Engineer: The target is U6 snRNA-associated Sm-like protein LSm6, from Pezizomycotina.

Target sequence: MSAEPESAPNGDSGDARDPSGFLSEIIGAPVTVKLNSGVVYKGELQSVDGYMNIALEDSKEFVDGKLRRNYGDAFIRGNNVMYISADAAQ

Starting minibinder sequence: SLKDFRKKYPVVLGYLFYRYYLLIEREGKKMSLKDLLKQFKKEFKKVKKEVYKELKKAYGDEADEAMKMMEEEHKLNVEALKKKYKKVNQ

Here is the predicted structure of the unmutated complex.
Amino acid sequence: MSAEPESAPNGDSGDARDPSGFLSEIIGAPVTVKLNSGVVYKGELQSVDGYMNIALEDSKEFVDGKLRRNYGDAFIRGNNVMYISADAAQ
Amino acid sequence: SLKDFRKKYPVVLGYLFYRYYLLIEREGKKMSLKDLLKQFKKEFKKVKKEVYKELKKAYGDEADEAMKMMEEEHKLNVEALKKKYKKVNQ
């Protein structure tokens, strides 16, 4: 079994911005995902893969600011994602 | 509150930045830097427009300061993508 602990560079890496740290901080946390279509999903971030596809748990779909339905588990193609934001509440 | 947005915007910009960071890593030898940055900047403009609409509704004129901070972070991200591209194409 190859469990791959994410390598965390403890030293200074001032010549490159490495964005991977933000993902580790938000896995398992509530997020909002805004799609290019304008549809919004809110759920707990389960995973983001190497193509930036997103898996959410306990997700809810919103259209025009109104809850359309509870989706449960959702898989969102990265090409459809405009942005993701962390929700403040735990 | 605007303080909550200051916590959120690194995640918002981090997702878009990381998507392009990974795209360069996988396909950077097959794409021109000019086209990559044009697409990245175009997507940033879409994100900025949508985020501003939400912030203006919620916080009025305080949204303008938040957008200035997003613009500055975007500039840093553009420079980081240029560096990543150069490294991949050495």
């Amino acid at each position: 079994m190859s469990a791959e602990p994410e390598s965390a560079p403890n030293g200074d890496s001032g010549d490159a911005r490495d964005p991977s740290g933000f993902l580790s901080e938000i896995i398992g946390a509530p997020v909002t995902v805004k799609l290019n279509s304008g549809v919004v999903y809110k759920g707990e971030l389960q995973s983001v893969d190497g193509y930036m596809n997103i898996a959410l748990e306990d997700s809810k779909e919103f259209v025009d600011g109104k809850l359309r339905r509870n989706y449960g588990d959702a898989f969102i193609r990265g090409n459809n994602v405009m942005y993701i934001s962390a929700d403040a509440a735990q | 509150s605007l303080k909550d947005f200051r916590k959120k915007y690194p995640v918002v910009l981090g997702y878009l930045f990381y998507r392009y960071y990974l795209l360069i890593e996988r396909e950077g030898k097959k794409m021109s830097l000019k086209d990559l940055l044009k697409q990245f900047k175009k997507e940033f403009k879409k994100v900025k427009k949508e985020v501003y609409k939400e912030l203006k509704k919620a916080y009025g004129d305080e949204a303008d300061e938040a957008m200035k901070m997003m613009e500055e972070e975007h500039k840093l991200n553009v420079e980081a993508l240029k560096k990543k591209y150069k490294k991949v194409n050495q």

Analyst: All structures and binding outcomes here are computer predictions, not measurements.

Engineer: The first candidate changes binder tyrosine 15 to leucine and arginine 19 to isoleucine. Tyr15 lies against target Phe22, Met52, Ile54, Val81 and Ile84, and both old residues hydrogen-bond to the target backbone. What happens?

Analyst: The calculation strongly disfavors it and gives no reliable binding pose. Neither new side chain can form hydrogen bonds, which may contribute. The start remains the running best.

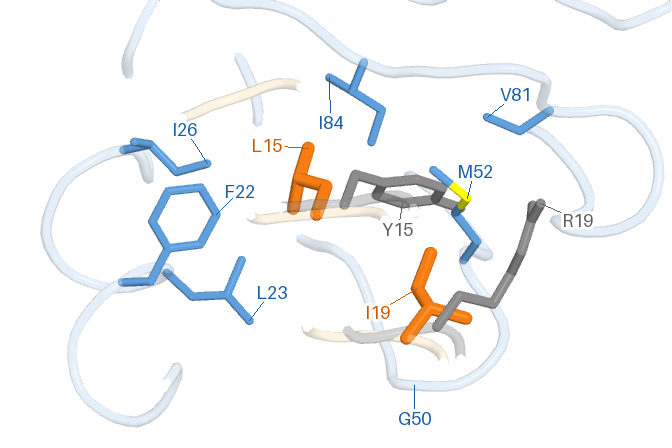
Tyrosine 15 to leucine and arginine 19 to isoleucine (old gray, new orange), with target Phe22, Met52 and Val81 in blue. These views use one predicted model apiece and draw its polar contacts as dashes; the text follows the consensus of the predictions, so the two can differ.

Engineer: What about tyrosine 15 to tryptophan, isoleucine 24 to valine and alanine 80 to lysine? Tyr15 occupies that hydrophobic patch, Ile24 has no lasting contact, and Ala80 touches target Arg17.

Analyst: This is favored, and all three edits enter the running best. Trp15 gives up the hydrogen bond but adds target Leu23 and Val48. Val24 and Lys80 stay off the target, and a salt bridge to target Arg17 disappears. Fuller coverage of the patch may outweigh the losses, though no edit is isolated.

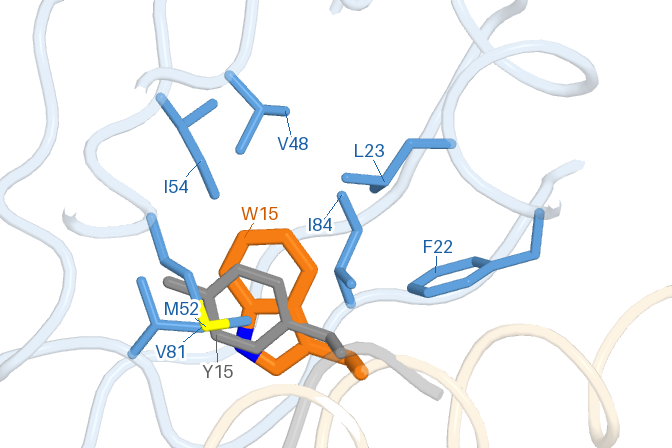
Tyrosine 15 to tryptophan, with target Leu23, Val48 and Met52.

Engineer: Next come lysine 8 to leucine, valine 11 to histidine and glutamate 50 to phenylalanine. Lys8 grazes target Ser85 and Ala86, Val11 meets target Phe22, Ile26, Ile84 and Ser85, and Glu50, in helix 2, pairs with target Lys34.

Analyst: They are strongly disfavored. Leu8 touches target Ala86 and His11 bonds to its backbone, but His11 loses target Ile84 and Ser85, while Phe50 cannot keep the salt bridge. Either loss could matter.

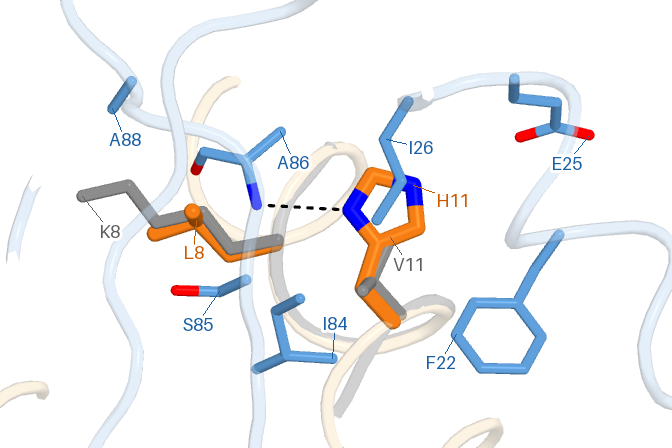
Valine 11 to histidine and lysine 8 to leucine, with target Phe22, Ile26 and Ala86.

Engineer: And phenylalanine 17 to glycine, tyrosine 18 to alanine and arginine 19 to histidine? Both aromatics touch target Pro19, Tyr18 also covers target Ser20, Leu23 and Met52, and Arg19 bonds to the backbone of target Val81.

Analyst: The calculation disfavors this heavily. Gly17 loses contact, Ala18 keeps only target Pro19, and His19 lacks the bond. Glycine may also destabilize helix 1.

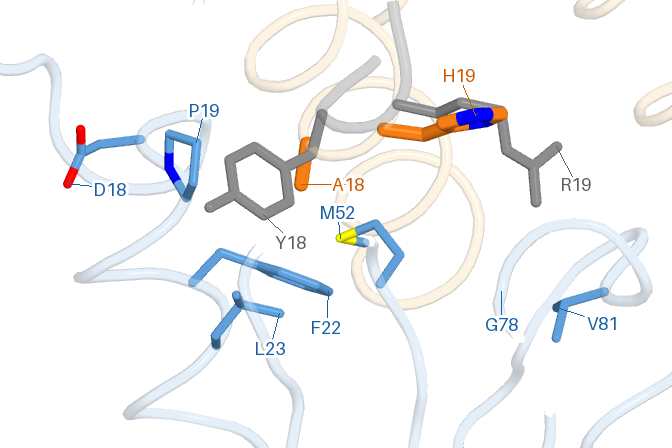
Tyrosine 18 to alanine and arginine 19 to histidine, with target Pro19, Met52 and Val81.

Engineer: Consider arginine 6 to lysine, glycine 14 to isoleucine and tryptophan 15 to tyrosine. Arg6 is off the interface, Gly14 brushes target Phe22, and Trp15 fills the hydrophobic patch.

Analyst: That candidate is disfavored. Ile14 reaches target Pro19, Phe22 and Leu23, and Tyr15 recovers its hydrogen bond but loses target Phe22, Leu23 and Val48. Neighboring bulk apparently does not replace the larger ring.

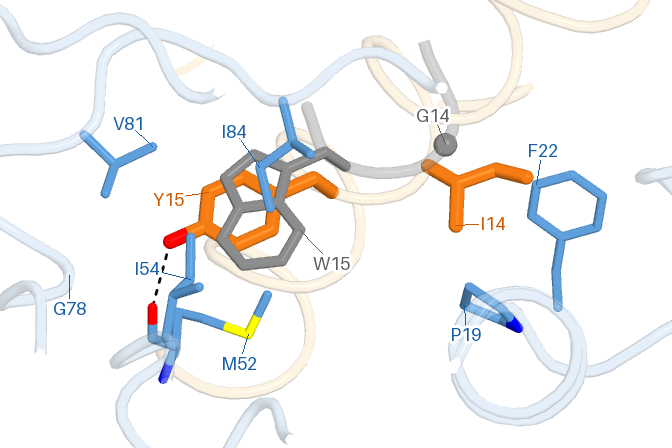
Tryptophan 15 to tyrosine and glycine 14 to isoleucine, with target Pro19, Phe22 and Met52.

Engineer: How about glycine 14 to alanine, arginine 19 to phenylalanine and valine 47 to isoleucine? The old residues sit by target Phe22, Met52 and Tyr83 respectively.

Analyst: The calculation disfavors it. Ala14 rests on target Phe22 and Ile47 adds target Met82, but Phe19 makes no backbone bond, and Trp15 trades target Leu23 and Val81 for Ile26. The added packing seems insufficient compensation.

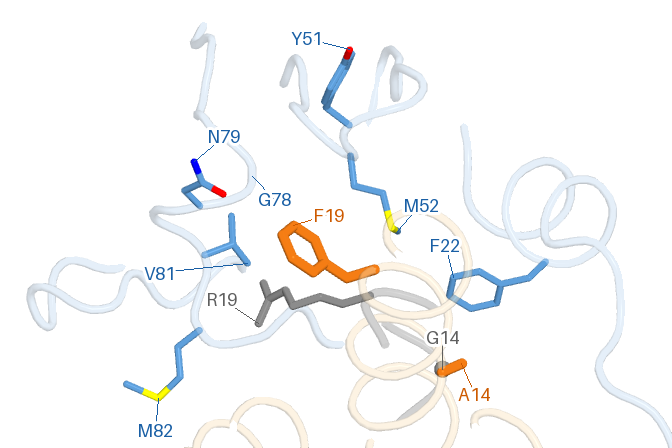
Arginine 19 to phenylalanine and glycine 14 to alanine, with target Phe22, Met52 and Gly78.

Engineer: Now take valine 12 to methionine, glycine 14 to alanine and lysine 46 to glutamine. Val12 lies along target strand residues Tyr83 to Ser85, while Gly14 and Lys46 skim target Phe22 and Met82.

Analyst: It is disfavored by a wide margin. Met12 keeps the strand contacts and Ala14 meets target Phe22, yet binder Trp15, Tyr18 and Arg19 each lose an interaction. Extra bulk may shift helix 1.

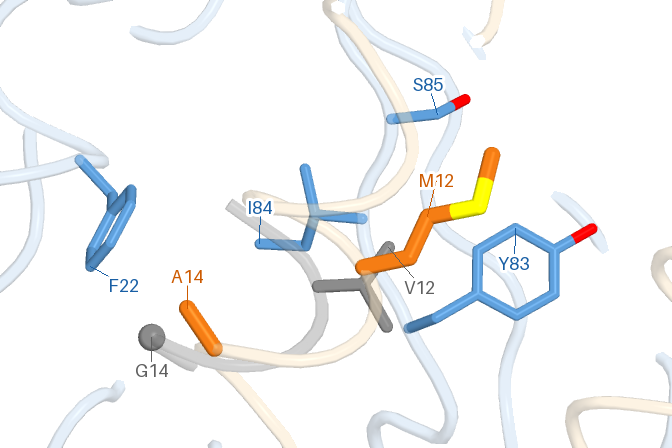
Valine 12 to methionine and glycine 14 to alanine, with target Phe22, Tyr83 and Ser85.

Engineer: What of tyrosine 18 to glutamate and glutamate 54 to glutamine? Tyr18 spans target Pro19, Ser20, Leu23 and Met52, and Glu54 just reaches target Lys34 and Tyr83.

Analyst: The pair is strongly disfavored. Glu18 loses target Pro19 and Leu23, Gln54 stays marginal, and binder Arg19 loses its bond. A carboxylate probably suits this largely nonpolar surface poorly.

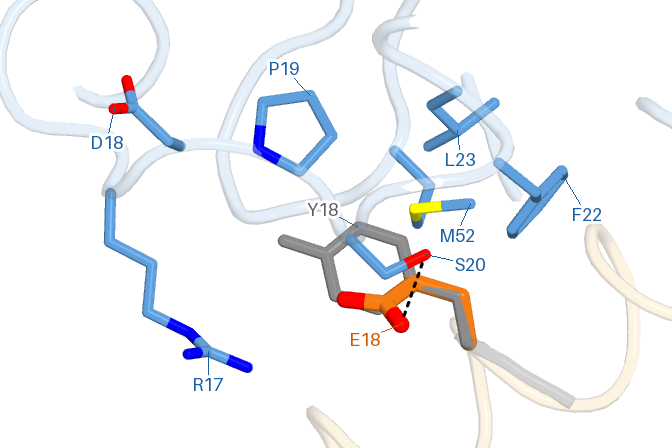
Tyrosine 18 to glutamate, with target Pro19, Ser20, Leu23 and Met52.

Engineer: Another candidate has tyrosine 21 to phenylalanine, arginine 26 to isoleucine and glutamate 54 to lysine. Tyr21 and Arg26 bond to the backbone at target Asp18 and Gly50 respectively, and Glu54 is peripheral.

Analyst: The calculation sharply disfavors it. Both bonds vanish, although Phe21 touches target Ala16 and Pro19. The old hydrogen-bond donors may secure these loops, and Lys54 might also repel target Lys34.

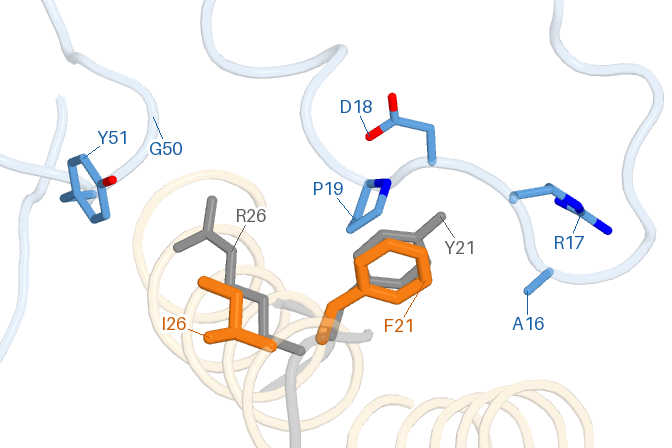
Tyrosine 21 to phenylalanine and arginine 26 to isoleucine, with target Asp18, Pro19 and Gly50.

Engineer: How do valine 11 to glycine and tryptophan 15 to phenylalanine fare? Both old residues cover the patch around target Phe22 and Ile84.

Analyst: They are heavily disfavored. Gly11 hardly reaches the target, and Phe15 loses target Phe22, Leu23 and Val48. The smaller residues likely leave the patch underfilled.

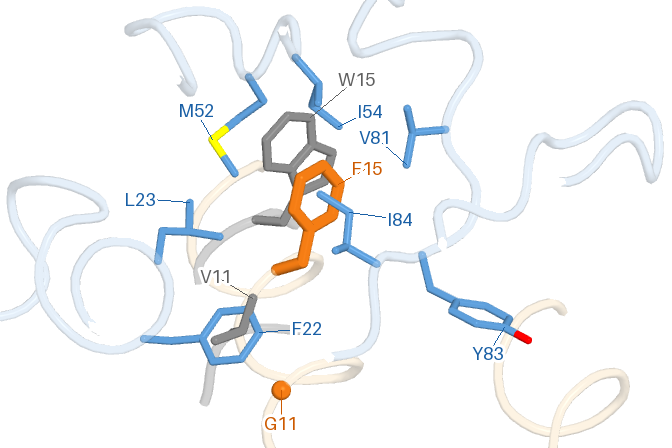
Tryptophan 15 to phenylalanine and valine 11 to glycine, with target Phe22, Leu23 and Ile84.

Engineer: And tyrosine 18 to glutamate, arginine 19 to histidine and leucine 22 to valine? All three currently touch target Met52.

Analyst: This is strongly disfavored, with no dependable pose to read contacts from. Disrupted packing around that methionine is a plausible cause.

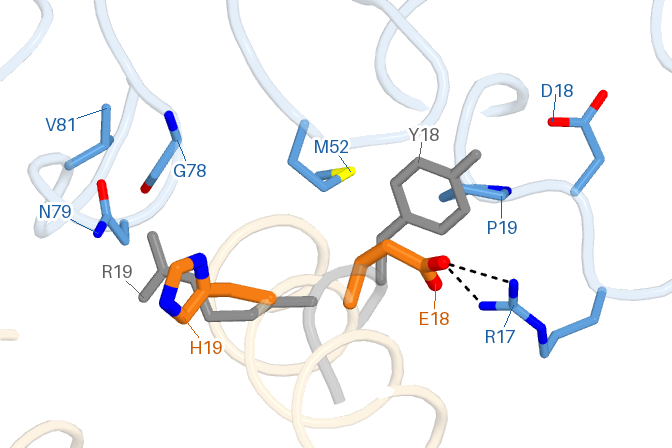
Tyrosine 18 to glutamate and arginine 19 to histidine, with target Pro19, Met52 and Val81.

Engineer: Next are lysine 7 to serine, arginine 19 to histidine and glutamate 54 to arginine. Arg19 has its backbone bond, whereas Lys7 and Glu54 only graze the target.

Analyst: The calculation strongly disfavors these too, and the binder's placement is uncertain. Histidine may be too short for arginine's bond, though the charge reversal could also contribute.

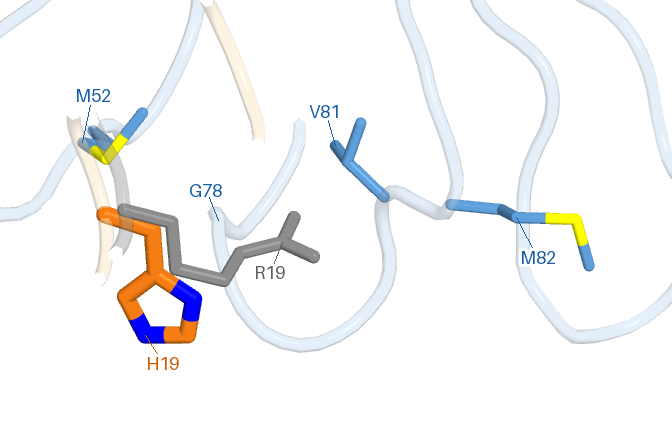
Arginine 19 to histidine, with target Met52, Gly78 and Val81.

Engineer: What about proline 10 to glutamine, phenylalanine 17 to tyrosine and lysine 30 to arginine? Only Phe17 has a consistent partner, target Pro19.

Analyst: The calculation favors this candidate, making it the running best. Tyr17 keeps that partner and the others gain none, so contacts do not explain the result. Removing proline might steady helix 1.

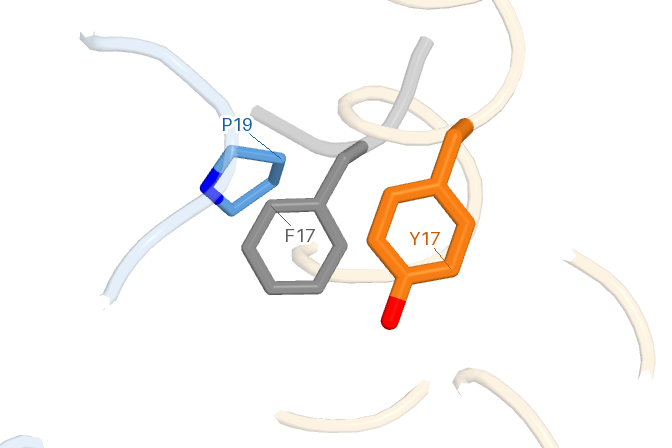
Phenylalanine 17 to tyrosine, with target Pro19.

Engineer: Consider valine 12 to leucine, tryptophan 15 to tyrosine and arginine 19 to glutamine. Val12 touches target Tyr83 and Ser85, Trp15 fills its patch, and Arg19 now bonds to the backbone of target Gly78 and Val81.

Analyst: That set is greatly disfavored. Leu12 loses target Ser85, Tyr15 loses target Leu23 and Val48 despite regaining its bond, and Gln19 makes neither of arginine's bonds. Shorter reach at binder positions 15 and 19 may be responsible.

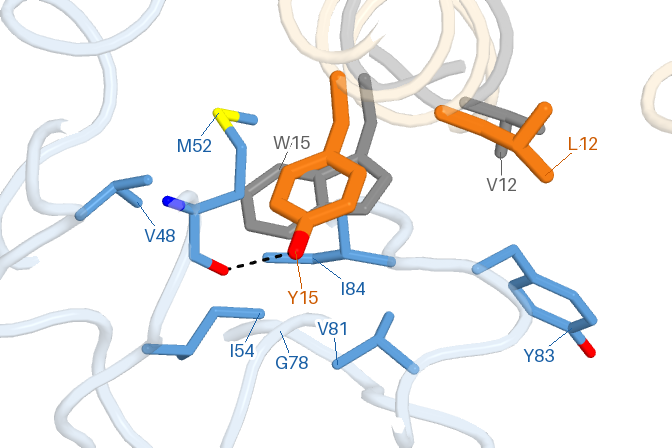
Tryptophan 15 to tyrosine and valine 12 to leucine, with target Val48, Met52 and Tyr83.

Engineer: And tyrosine 20 to isoleucine with lysine 46 to arginine? Neither old residue holds a persistent target contact.

Analyst: The pair is favored, and both join the running best. Ile20 stays off the interface, while Arg46 hydrogen-bonds to target Asn36 and lies against target Met82, which binder Arg19 and Val47 now engage too. Arginine's reach plausibly extends the interface, but its share is not isolated.

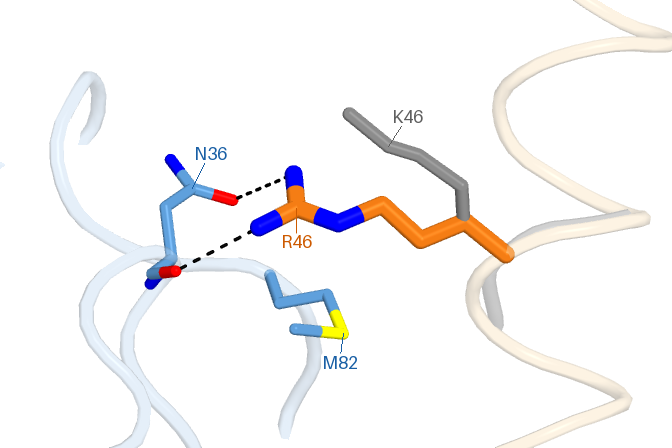
Lysine 46 to arginine, with target Asn36 and Met82.

Engineer: How about arginine 26 to phenylalanine and glutamate 54 to proline? Arg26 bonds to target Gly50, and Glu54 brushes target Tyr83.

Analyst: The calculation disfavors them. Neither new residue holds a contact, and binder Val51 leaves target Tyr83, although binder Lys83 gains a salt bridge with target Asp15. The lost bond or a distorted helix 2 could explain it.

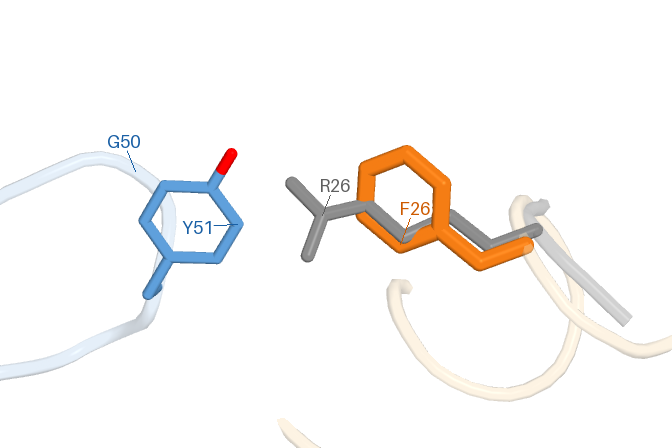
Arginine 26 to phenylalanine, with target Gly50 and Tyr51.

Engineer: From those same contacts, what do arginine 26 to proline and glutamate 54 to arginine do?

Analyst: They are strongly disfavored, and no trustworthy pose emerges. Proline cannot donate the bond to target Gly50 and may bend helix 1, though the other edit could matter too.

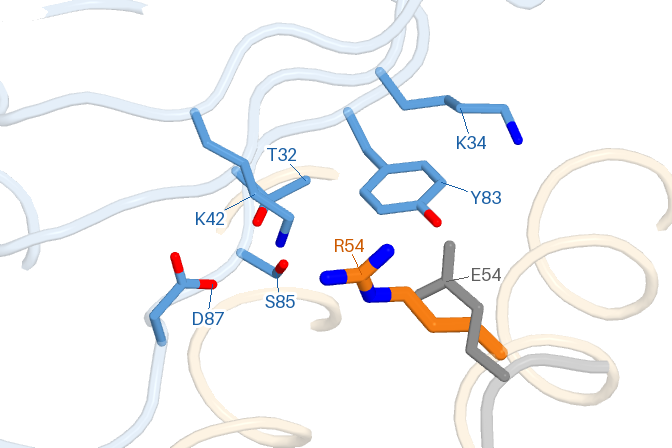
Glutamate 54 to arginine, overlaid on the earlier design's pose, with target Lys34 and Tyr83.

Engineer: What about valine 11 to histidine, tryptophan 15 to isoleucine and lysine 84 to histidine? Val11 and Trp15 share target Phe22 and Ile84, and binder Lys84 skims target Ala16.

Analyst: The calculation heavily disfavors this candidate and cannot place it reliably. A more polar residue beside a smaller one probably covers the hydrophobic patch poorly.

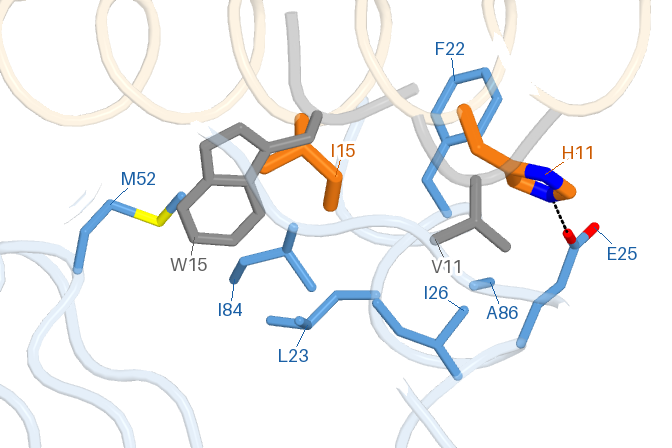
Tryptophan 15 to isoleucine and valine 11 to histidine, with target Phe22, Met52 and Ile84.

Engineer: Which design is best overall?

Analyst: The running best, which is strongly favored over the start. It carries proline 10 to glutamine, tyrosine 15 to tryptophan, phenylalanine 17 to tyrosine, tyrosine 20 to isoleucine, isoleucine 24 to valine, lysine 30 to arginine, lysine 46 to arginine and alanine 80 to lysine.

Its sequence: SLKDFRKKYQVVLGWLYYRIYLLVEREGKRMSLKDLLKQFKKEFKRVKKEVYKELKKAYGDEADEAMKMMEEEHKLNVEKLKKKYKKVNQ

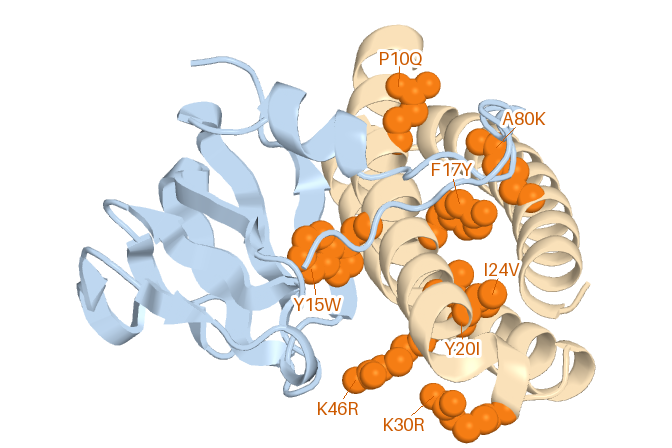
The whole final complex, target pale blue and binder pale orange, with side chains that differ from the start as orange spheres.

Engineer: So what does this target want from a binder?

Analyst: The predictions favor a first helix that closely fits the hydrophobic surface around target Phe22, Leu23, Met52 and Ile84. On the binder, that means a broad tryptophan at 15, compact valines at 11 and 12, glycine at 14 and an aromatic ring at 18. Around this core they favor Tyr21 against the target's Pro19 loop, and long donors, Arg19 and Arg26, reaching the target backbone. On helix 2, they favor Arg46 by target Asn36, Glu50 paired with target Lys34, and Val47 and Val51 on target Tyr83.

Candidates that shrink the core residues, make them more polar, remove those donors or put proline into a helix are disfavored, even when some new contacts appear. Because every candidate combines edits, these preferences for individual positions remain inferences.